Design review of a nanobody against a DUF1579 domain-containing protein

The starting design is a 114-residue nanobody (VHH) that sits against its target, a DUF1579 domain-containing protein from Actinomycetota, mainly through CDR2. All structures and binding changes here are computed predictions, not laboratory measurements.

Target sequence: MTAAGTDAFDFLHGRWQVHNRKLRDVTDPGCHDWVDFDATSEVRPVQHGLGNVDLMEVPDPPDGPPFEGLSLRLYDPTSGTWRIWWSSTRAPGRLDPPVVGRFTSDRGVFDCADVLGGRPVLVRFEWRADPDTPLWQQSFSFDDGASWTPNWTMSFSRVAGSAQPDRRPVRAG

Starting nanobody: DVQLQESGGGLVQAGGSLRLSCAASGSLSDVSSTGWWRQAPGKEREFVARIRRYSFGDLADSVKGRFTISIDSAENTLALQMNRLKPEDTAVYYCFAELEKIYWGQGTQVTVSS

Co-folded model of the target and the binder:
Amino acid sequence: MTAAGTDAFDFLHGRWQVHNRKLRDVTDPGCHDWVDFDATSEVRPVQHGLGNVDLMEVPDPPDGPPFEGLSLRLYDPTSGTWRIWWSSTRAPGRLDPPVVGRFTSDRGVFDCADVLGGRPVLVRFEWRADPDTPLWQQSFSFDDGASWTPNWTMSFSRVAGSAQPDRRPVRAG
Amino acid sequence: DVQLQESGGGLVQAGGSLRLSCAASGSLSDVSSTGWWRQAPGKEREFVARIRRYSFGDLADSVKGRFTISIDSAENTLALQMNRLKPEDTAVYYCFAELEKIYWGQGTQVTVSS
Repeated sequence: MTAAGTDAFDFLHGRWQVHNRKLRDVTDPGCHDWVDFDATSEVRPVQHGLGNVDLMEVPDPPDGPPFEGLSLRLYDPTSGTWRIWWSSTRAPGRLDPPVVGRFTSDRGVFDCADVLGGRPVLVRFEWRADPDTPLWQQSFSFDDGASWTPNWTMSFSRVAGSAQPDRRPVRAG
Repeated sequence: DVQLQESGGGLVQAGGSLRLSCAASGSLSDVSSTGWWRQAPGKEREFVARIRRYSFGDLADSVKGRFTISIDSAENTLALQMNRLKPEDTAVYYCFAELEKIYWGQGTQVTVSS
């Protein structure tokens, strides 16, 4: 097990301001309508460092009411990879299919294959593990990995000035 | 082709709640989006709510804080929980699922009495 195994996401622990830039419809190849919105994120280790949970609060999204996003990241020591699931209060009770991957140096690449709107698609998350300004990007490939179209970025900046003085309570469920 | 069938409509007093369901003949996990539109008499069809994969869902401003959309993957149904209903919510509610094209249900009537 390398130092990049269970500690690969350690750069992301803590509280963040997150600027989102996202295509309004990530599944429409003809969409050119980008929207911007801000969020806060809190990332905590779970399972003794074999995973982490990321709670993202979006108080003023571009369409609709405030929501919370949840990312669950779990390390699999058998394969040396991480799985990443997404859920939100906009789709209660469901998880998206996980993306699977790992870091090489400061770049993490995580993929899954899916079918969206009857079309085969590859879904990619990319992380840049910068300790001060990490970056996340989602991209799709509709041509089996030959080309990739970015459709969502998250730019993180660490919450300045304090430890976490106003911590949100853990909720049941 | 995907077939969609709404249920759960009816008459409810203002301030009440109603839960709509939409049963789908194909897997809702494979759609690019799924959700609800509504049409009141004499008005154009208007957006209510939708869920999108690898994204987040949308709710119309007129229903935010009152309506919740969800998928029950085990039952392969789309649901719309409608709380604090107002007479202005009276409409035929249509579910939809977007695959290679948009499939629509036949609609279910919701009537909110004052």

Numbering is sequential along each chain and follows no antibody scheme. The nanobody's Tyr54 and Phe56 lie against largely hydrophobic patches on the target's strands. Beside them, its Arg53 pairs with target Asp114, and its Ser55 hydrogen-bonds to target Lys22. Each mutant is made from, and compared with, the best design so far, called the current lead.

The first mutant has isoleucine in place of Gly57, a CDR2 residue whose backbone hydrogen-bonds to target Arg90. Predicted binding is much weaker, and no reliable pose emerges. A bulky, branched hydrophobe probably fits poorly beside this charged target loop.

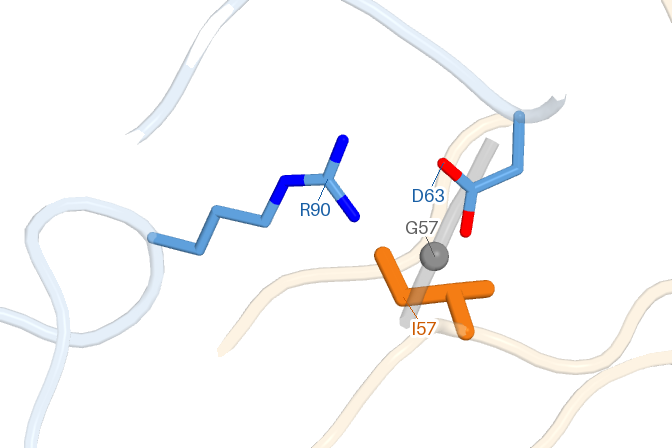
Isoleucine in place of Gly57 near target Asp63 and Arg90, with the old residue gray, the new one orange and the target's residues blue. Dashes in these pictures mark polar contacts in a single prediction; the text counts only contacts that most of the models share.

Next come threonine in place of Ser32 and isoleucine in place of Phe56. Ser32, in CDR1, only grazes target Gly117, while Phe56 rests against target Lys22, Phe37, Phe67, Arg90 and Trp152. This mutant is predicted to bind more weakly, and its placement is uncertain. Losing a flat ring among the target's aromatics is the likelier cause, though the two mutations are not separated.

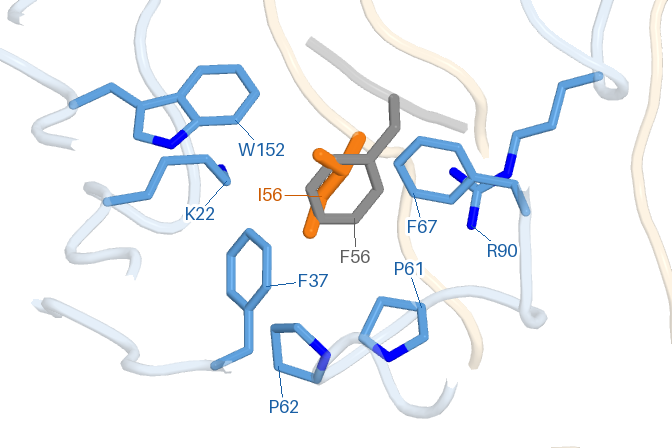
Isoleucine in place of Phe56, with target Lys22, Phe37, Phe67, Arg90 and Trp152.

Another mutant combines alanine in place of Val31, a CDR1 residue with no steady target contact, and glycine in place of Phe56 in its aromatic patch. Predicted binding falls sharply, with no dependable pose. Glycine would leave the patch uncovered and loosen the CDR2 backbone.

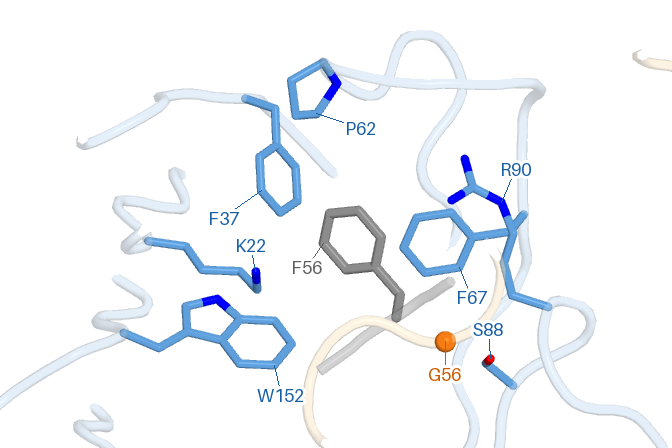
Glycine in place of Phe56, laid onto the earlier pose, with target Phe37, Phe67 and Trp152.

Glycine in place of Phe56 is also paired with alanine in place of Ser32, the light contact with target Gly117. Again predicted binding is much weaker and the pose unresolved. The missing ring, common to both glycine mutants, is the natural suspect.

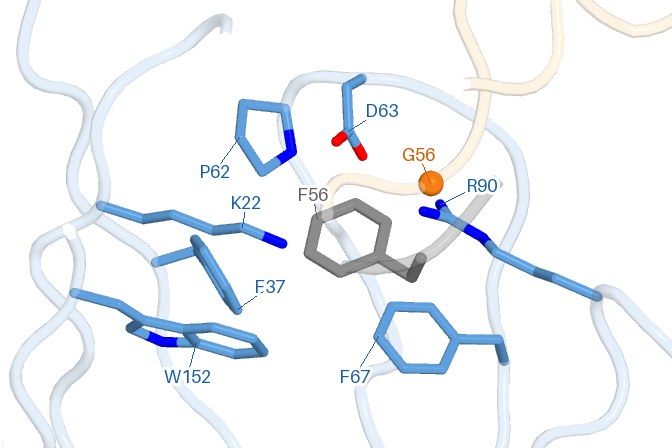
Glycine in place of Phe56, with target Lys22, Phe37, Phe67 and Trp152.

Methionine goes in place of Arg53, which forms the salt bridge to target Asp114, leans on Pro97 and lies near the like-charged Arg94. The result is far weaker predicted binding and no trustworthy pose. Methionine offers length without charge, so the salt bridge seems to be worth more than any relief from repulsion.

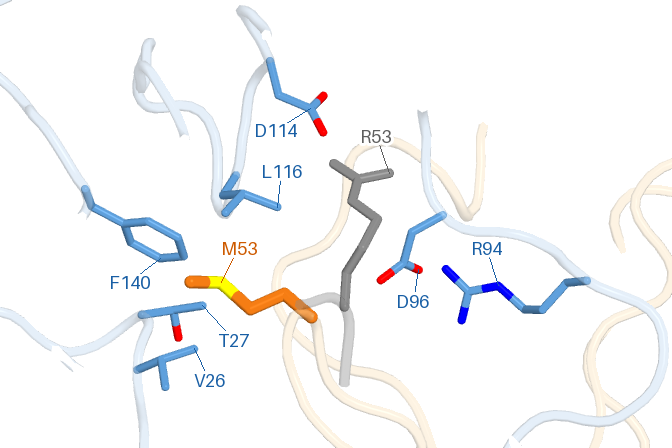
Methionine in place of Arg53, laid onto the earlier pose, with target Arg94, Asp96 and Asp114.

Valine in place of Phe56 comes with proline in place of Leu59, changing both the aromatic contact and a CDR2 residue resting on target Pro65. Predicted binding weakens greatly, and the nanobody cannot be placed with confidence. Valine is probably too small for the patch, and proline may also distort the backbone.

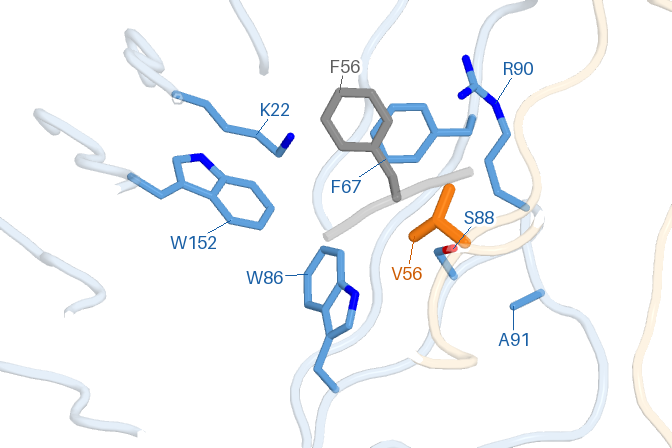
Valine in place of Phe56, laid onto the earlier pose, with target Lys22, Phe67 and Trp152.

The next mutant has asparagine in place of Arg52 and phenylalanine in place of Leu59. In CDR2, Arg52 hydrogen-bonds to the backbone of target Arg24 but sits near the positive Lys22, and Leu59 touches target Pro65. Predicted binding is essentially unchanged, so the starting design remains the current lead. The pose shifts, with Asn52 hydrogen-bonding to target Asp25 and Thr27 and Phe59 lying against Asp63. The nanobody's Arg53 trades target Asp114 for Asp96, and the gains and losses appear to cancel.

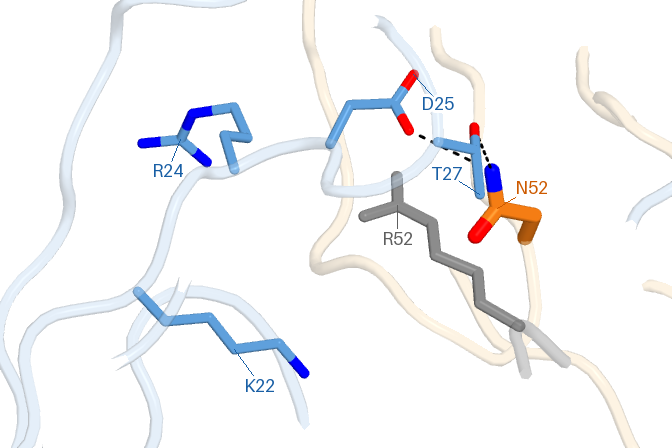
Asparagine in place of Arg52, with target Lys22, Arg24, Asp25 and Thr27.

Leucine in place of Arg52 changes the same residue between target Lys22 and Arg24, this time alone. Predicted binding is much stronger, and this mutant becomes the current lead. Leu52 itself only brushes target Val26 and Thr27, but new hydrogen bonds join nanobody Ser32 to the target's Val115 backbone, Arg50 to target Thr27, and the Phe56 backbone to target Arg90. Removing the repulsion plausibly lets the loops settle. The asparagine mutant also removed that charge without a gain, so leucine's shape or hydrophobicity may matter too.

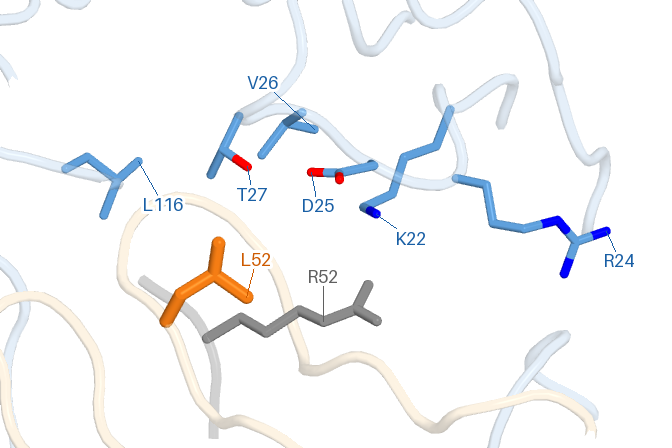
Leucine in place of Arg52, with target Lys22, Arg24, Val26, Thr27 and Leu116.

Isoleucine is then tried in place of Leu52, with its light touch on target Val26 and Thr27. Predicted binding is weaker, even though Ile52 meets target Leu116 and nanobody Thr68 reaches target Pro65. The contacts do not explain the loss, although branching next to the backbone may suit this loop less well.

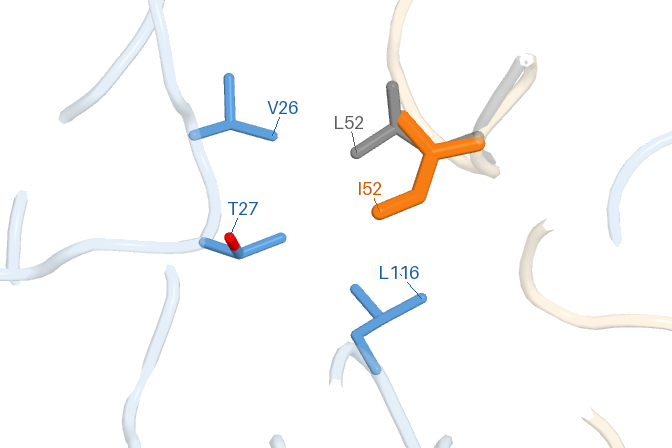
Isoleucine in place of Leu52, with target Val26, Thr27 and Leu116.

Phenylalanine goes in place of Val31, whose backbone hydrogen-bonds to target Arg94 in the current lead. Predicted binding stays about level, and the mutation is not kept. Phe31 finds no lasting contact, suggesting that neither the added bulk nor that hydrogen bond matters much.

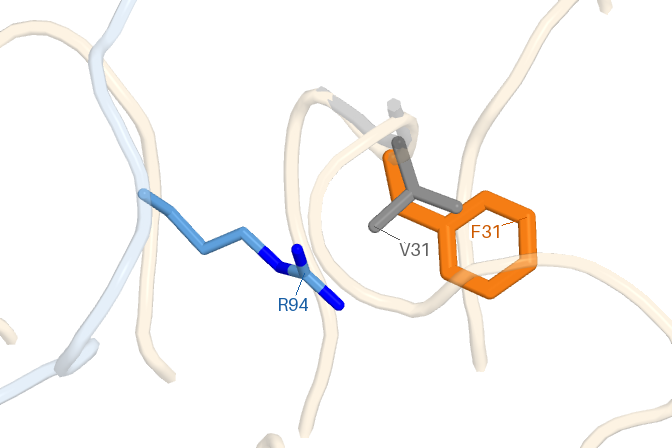
Phenylalanine in place of Val31, with target Arg94.

The following mutant carries threonine in place of Ser32 and aspartate in place of Gly57. Ser32 now hydrogen-bonds to the backbone of target Val115, and Gly57 just reaches target Asp63. Predicted binding is stronger, and both mutations join Leu52 in the current lead. Thr32 keeps the hydrogen bond, while Asp57 rests on target Gly64 and forms a salt bridge with Arg90. In the framework, Lys64 gains a salt bridge to target Asp63 and the Ile69 backbone bonds to target Arg90, though several hydrogen bonds elsewhere are lost. Aspartate complements Arg90 as isoleucine could not, which makes it an attractive explanation, but neither mutation is tested alone.

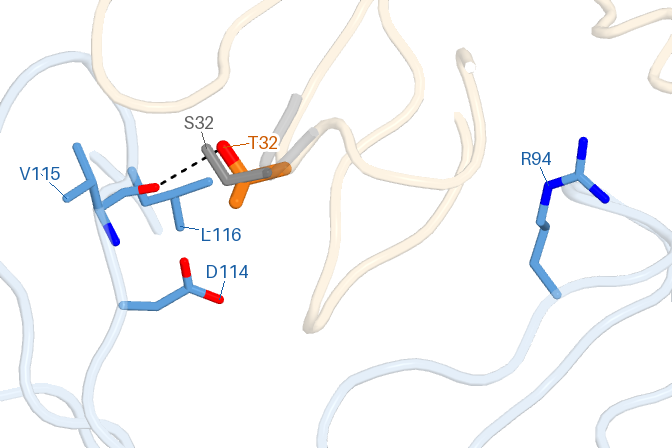
Threonine in place of Ser32, with target Arg94, Asp114, Val115 and Leu116.

Phenylalanine in place of Tyr54 is combined with glycine in place of Asp57, the partner of target Arg90. Tyr54, in CDR2, lies against target Cys112, Val123 and Phe140, hydrogen-bonds to Asp114, and bonds through its backbone to Gln138. The prediction is for much weaker binding. Phe54 occupies the same patch but has no hydroxyl for Asp114, Gly57 makes no steady contact, and the framework's links to target Asp63 and Arg90 disappear. Both polar losses could contribute, and their shares are unknown.

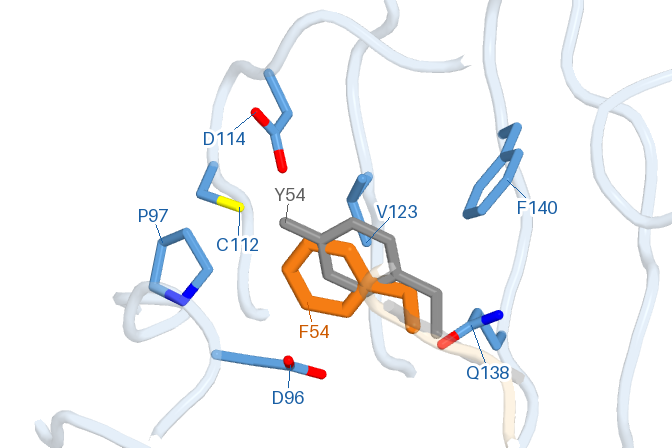
Phenylalanine in place of Tyr54, with target Cys112, Asp114, Val123, Gln138 and Phe140.

Glutamate goes in place of Leu59, which in the current lead rests against target Asp63. Predicted binding drops steeply, and no convincing pose is found. Repulsion between the two carboxylates is a likely reason, since uncharged phenylalanine was accommodated here in an earlier double mutant.

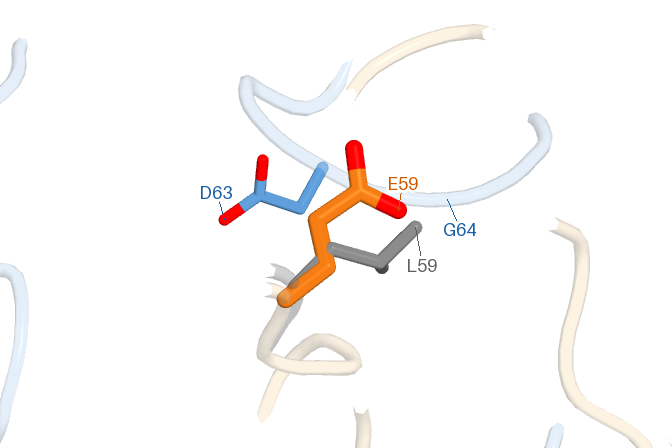
Glutamate in place of Leu59, laid onto the earlier pose, with target Asp63 and Gly64.

Next door in CDR2, glycine goes in place of Asp58, which lies close to the like-charged target Asp25 and Asp63. Predicted binding is far weaker. Gly58 scarcely touches Asp63, and the nanobody's Ile69 loses its backbone bond to target Arg90 while its Leu28 gains one to Arg94. These contacts hardly account for so large a loss; glycine may make the loop too flexible.

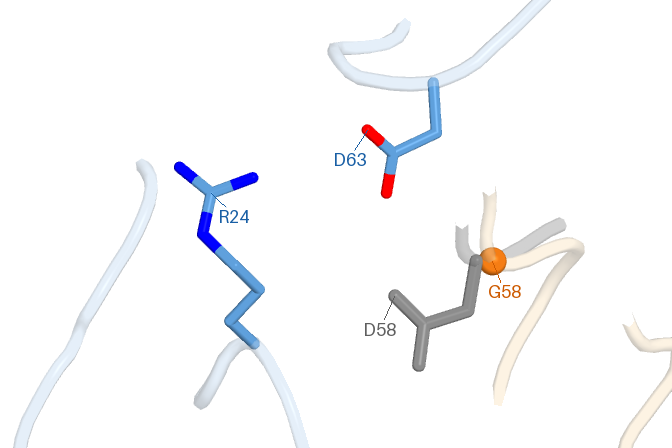
Glycine in place of Asp58, with target Arg24 and Asp63.

Methionine in place of Arg53 and lysine in place of Asp57 together alter the partners of target Asp114 and Arg90. Predicted binding is greatly weakened, with no settled pose. Methionine alone caused a large loss in the starting design, so lysine's share is unclear, although it would set a positive charge beside Arg90.

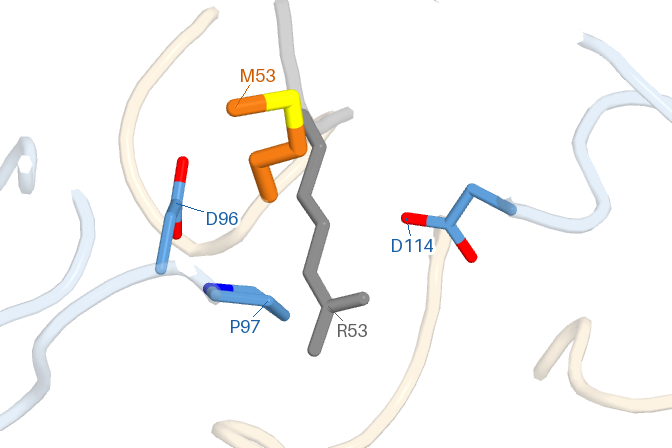
Methionine in place of Arg53, laid onto the earlier pose, with target Asp96, Pro97 and Asp114.

In CDR3, arginine goes in place of Glu98, which lies against target Leu116 and Gly117 and hydrogen-bonds to the backbone of Gly117 and Gly118. Much weaker binding is predicted, and the pose is unreliable. A carboxylate can accept hydrogen bonds from backbone amides where arginine cannot, and nearby target Arg119 may repel the new charge.

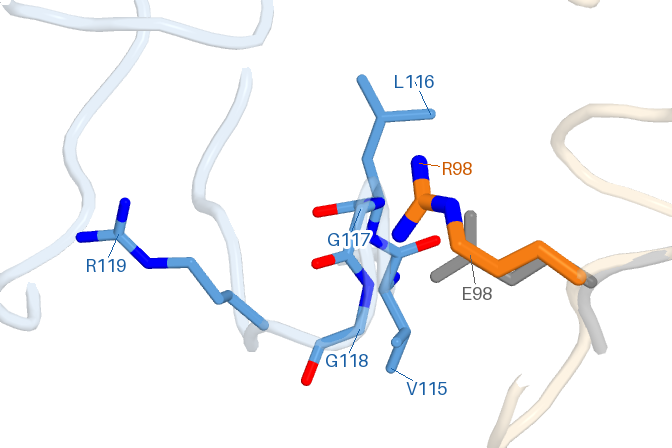
Arginine in place of Glu98, laid onto the earlier pose, with target Leu116, Gly117, Gly118 and Arg119.

The best design overall has threonine in place of Ser32, leucine in place of Arg52 and aspartate in place of Gly57. Its predicted binding is much stronger than the starting design's, though the modelled interface is only moderately confident.

Final nanobody: DVQLQESGGGLVQAGGSLRLSCAASGSLSDVTSTGWWRQAPGKEREFVARILRYSFDDLADSVKGRFTISIDSAENTLALQMNRLKPEDTAVYYCFAELEKIYWGQGTQVTVSS

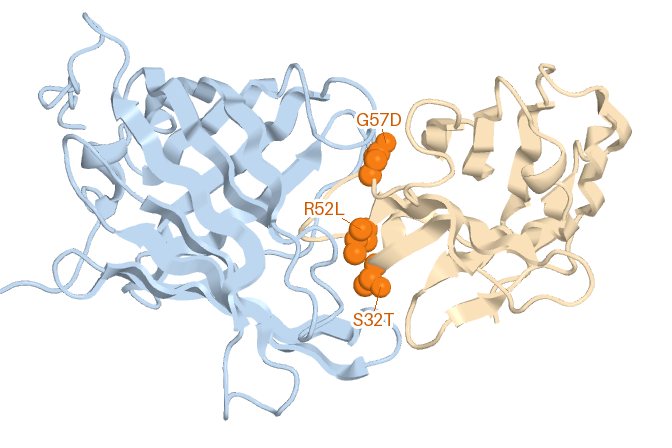
The whole final complex, with the target pale blue, the nanobody pale orange and the side chains that differ from the start as orange spheres.

Against this target, the predictions favor an interface carried by CDR2, with two aromatic anchors surrounded by matched charges. Nanobody Phe56 covers target Phe37, Phe67 and Trp152, while Tyr54 covers Cys112, Val123 and Phe140 and offers a hydroxyl to Asp114, though both positions were changed only alongside others. Position 53 favors arginine for target Asp114, and position 52 favors leucine, which in the final design rests on target Leu116. Aspartate at 57, facing target Arg90, is favored together with threonine at 32, which bonds to the target's Val115 backbone. Glu98 is worth keeping against the target's Gly117 and Gly118, as is Asp58 despite its acidic neighbors, while extra bulk at 31 brings nothing. The predictions argue against smaller aliphatic residues or glycine at 56, methionine at 53, isoleucine at 52 or 57, glycine at 58, a negative charge at 59 and a positive charge at 98.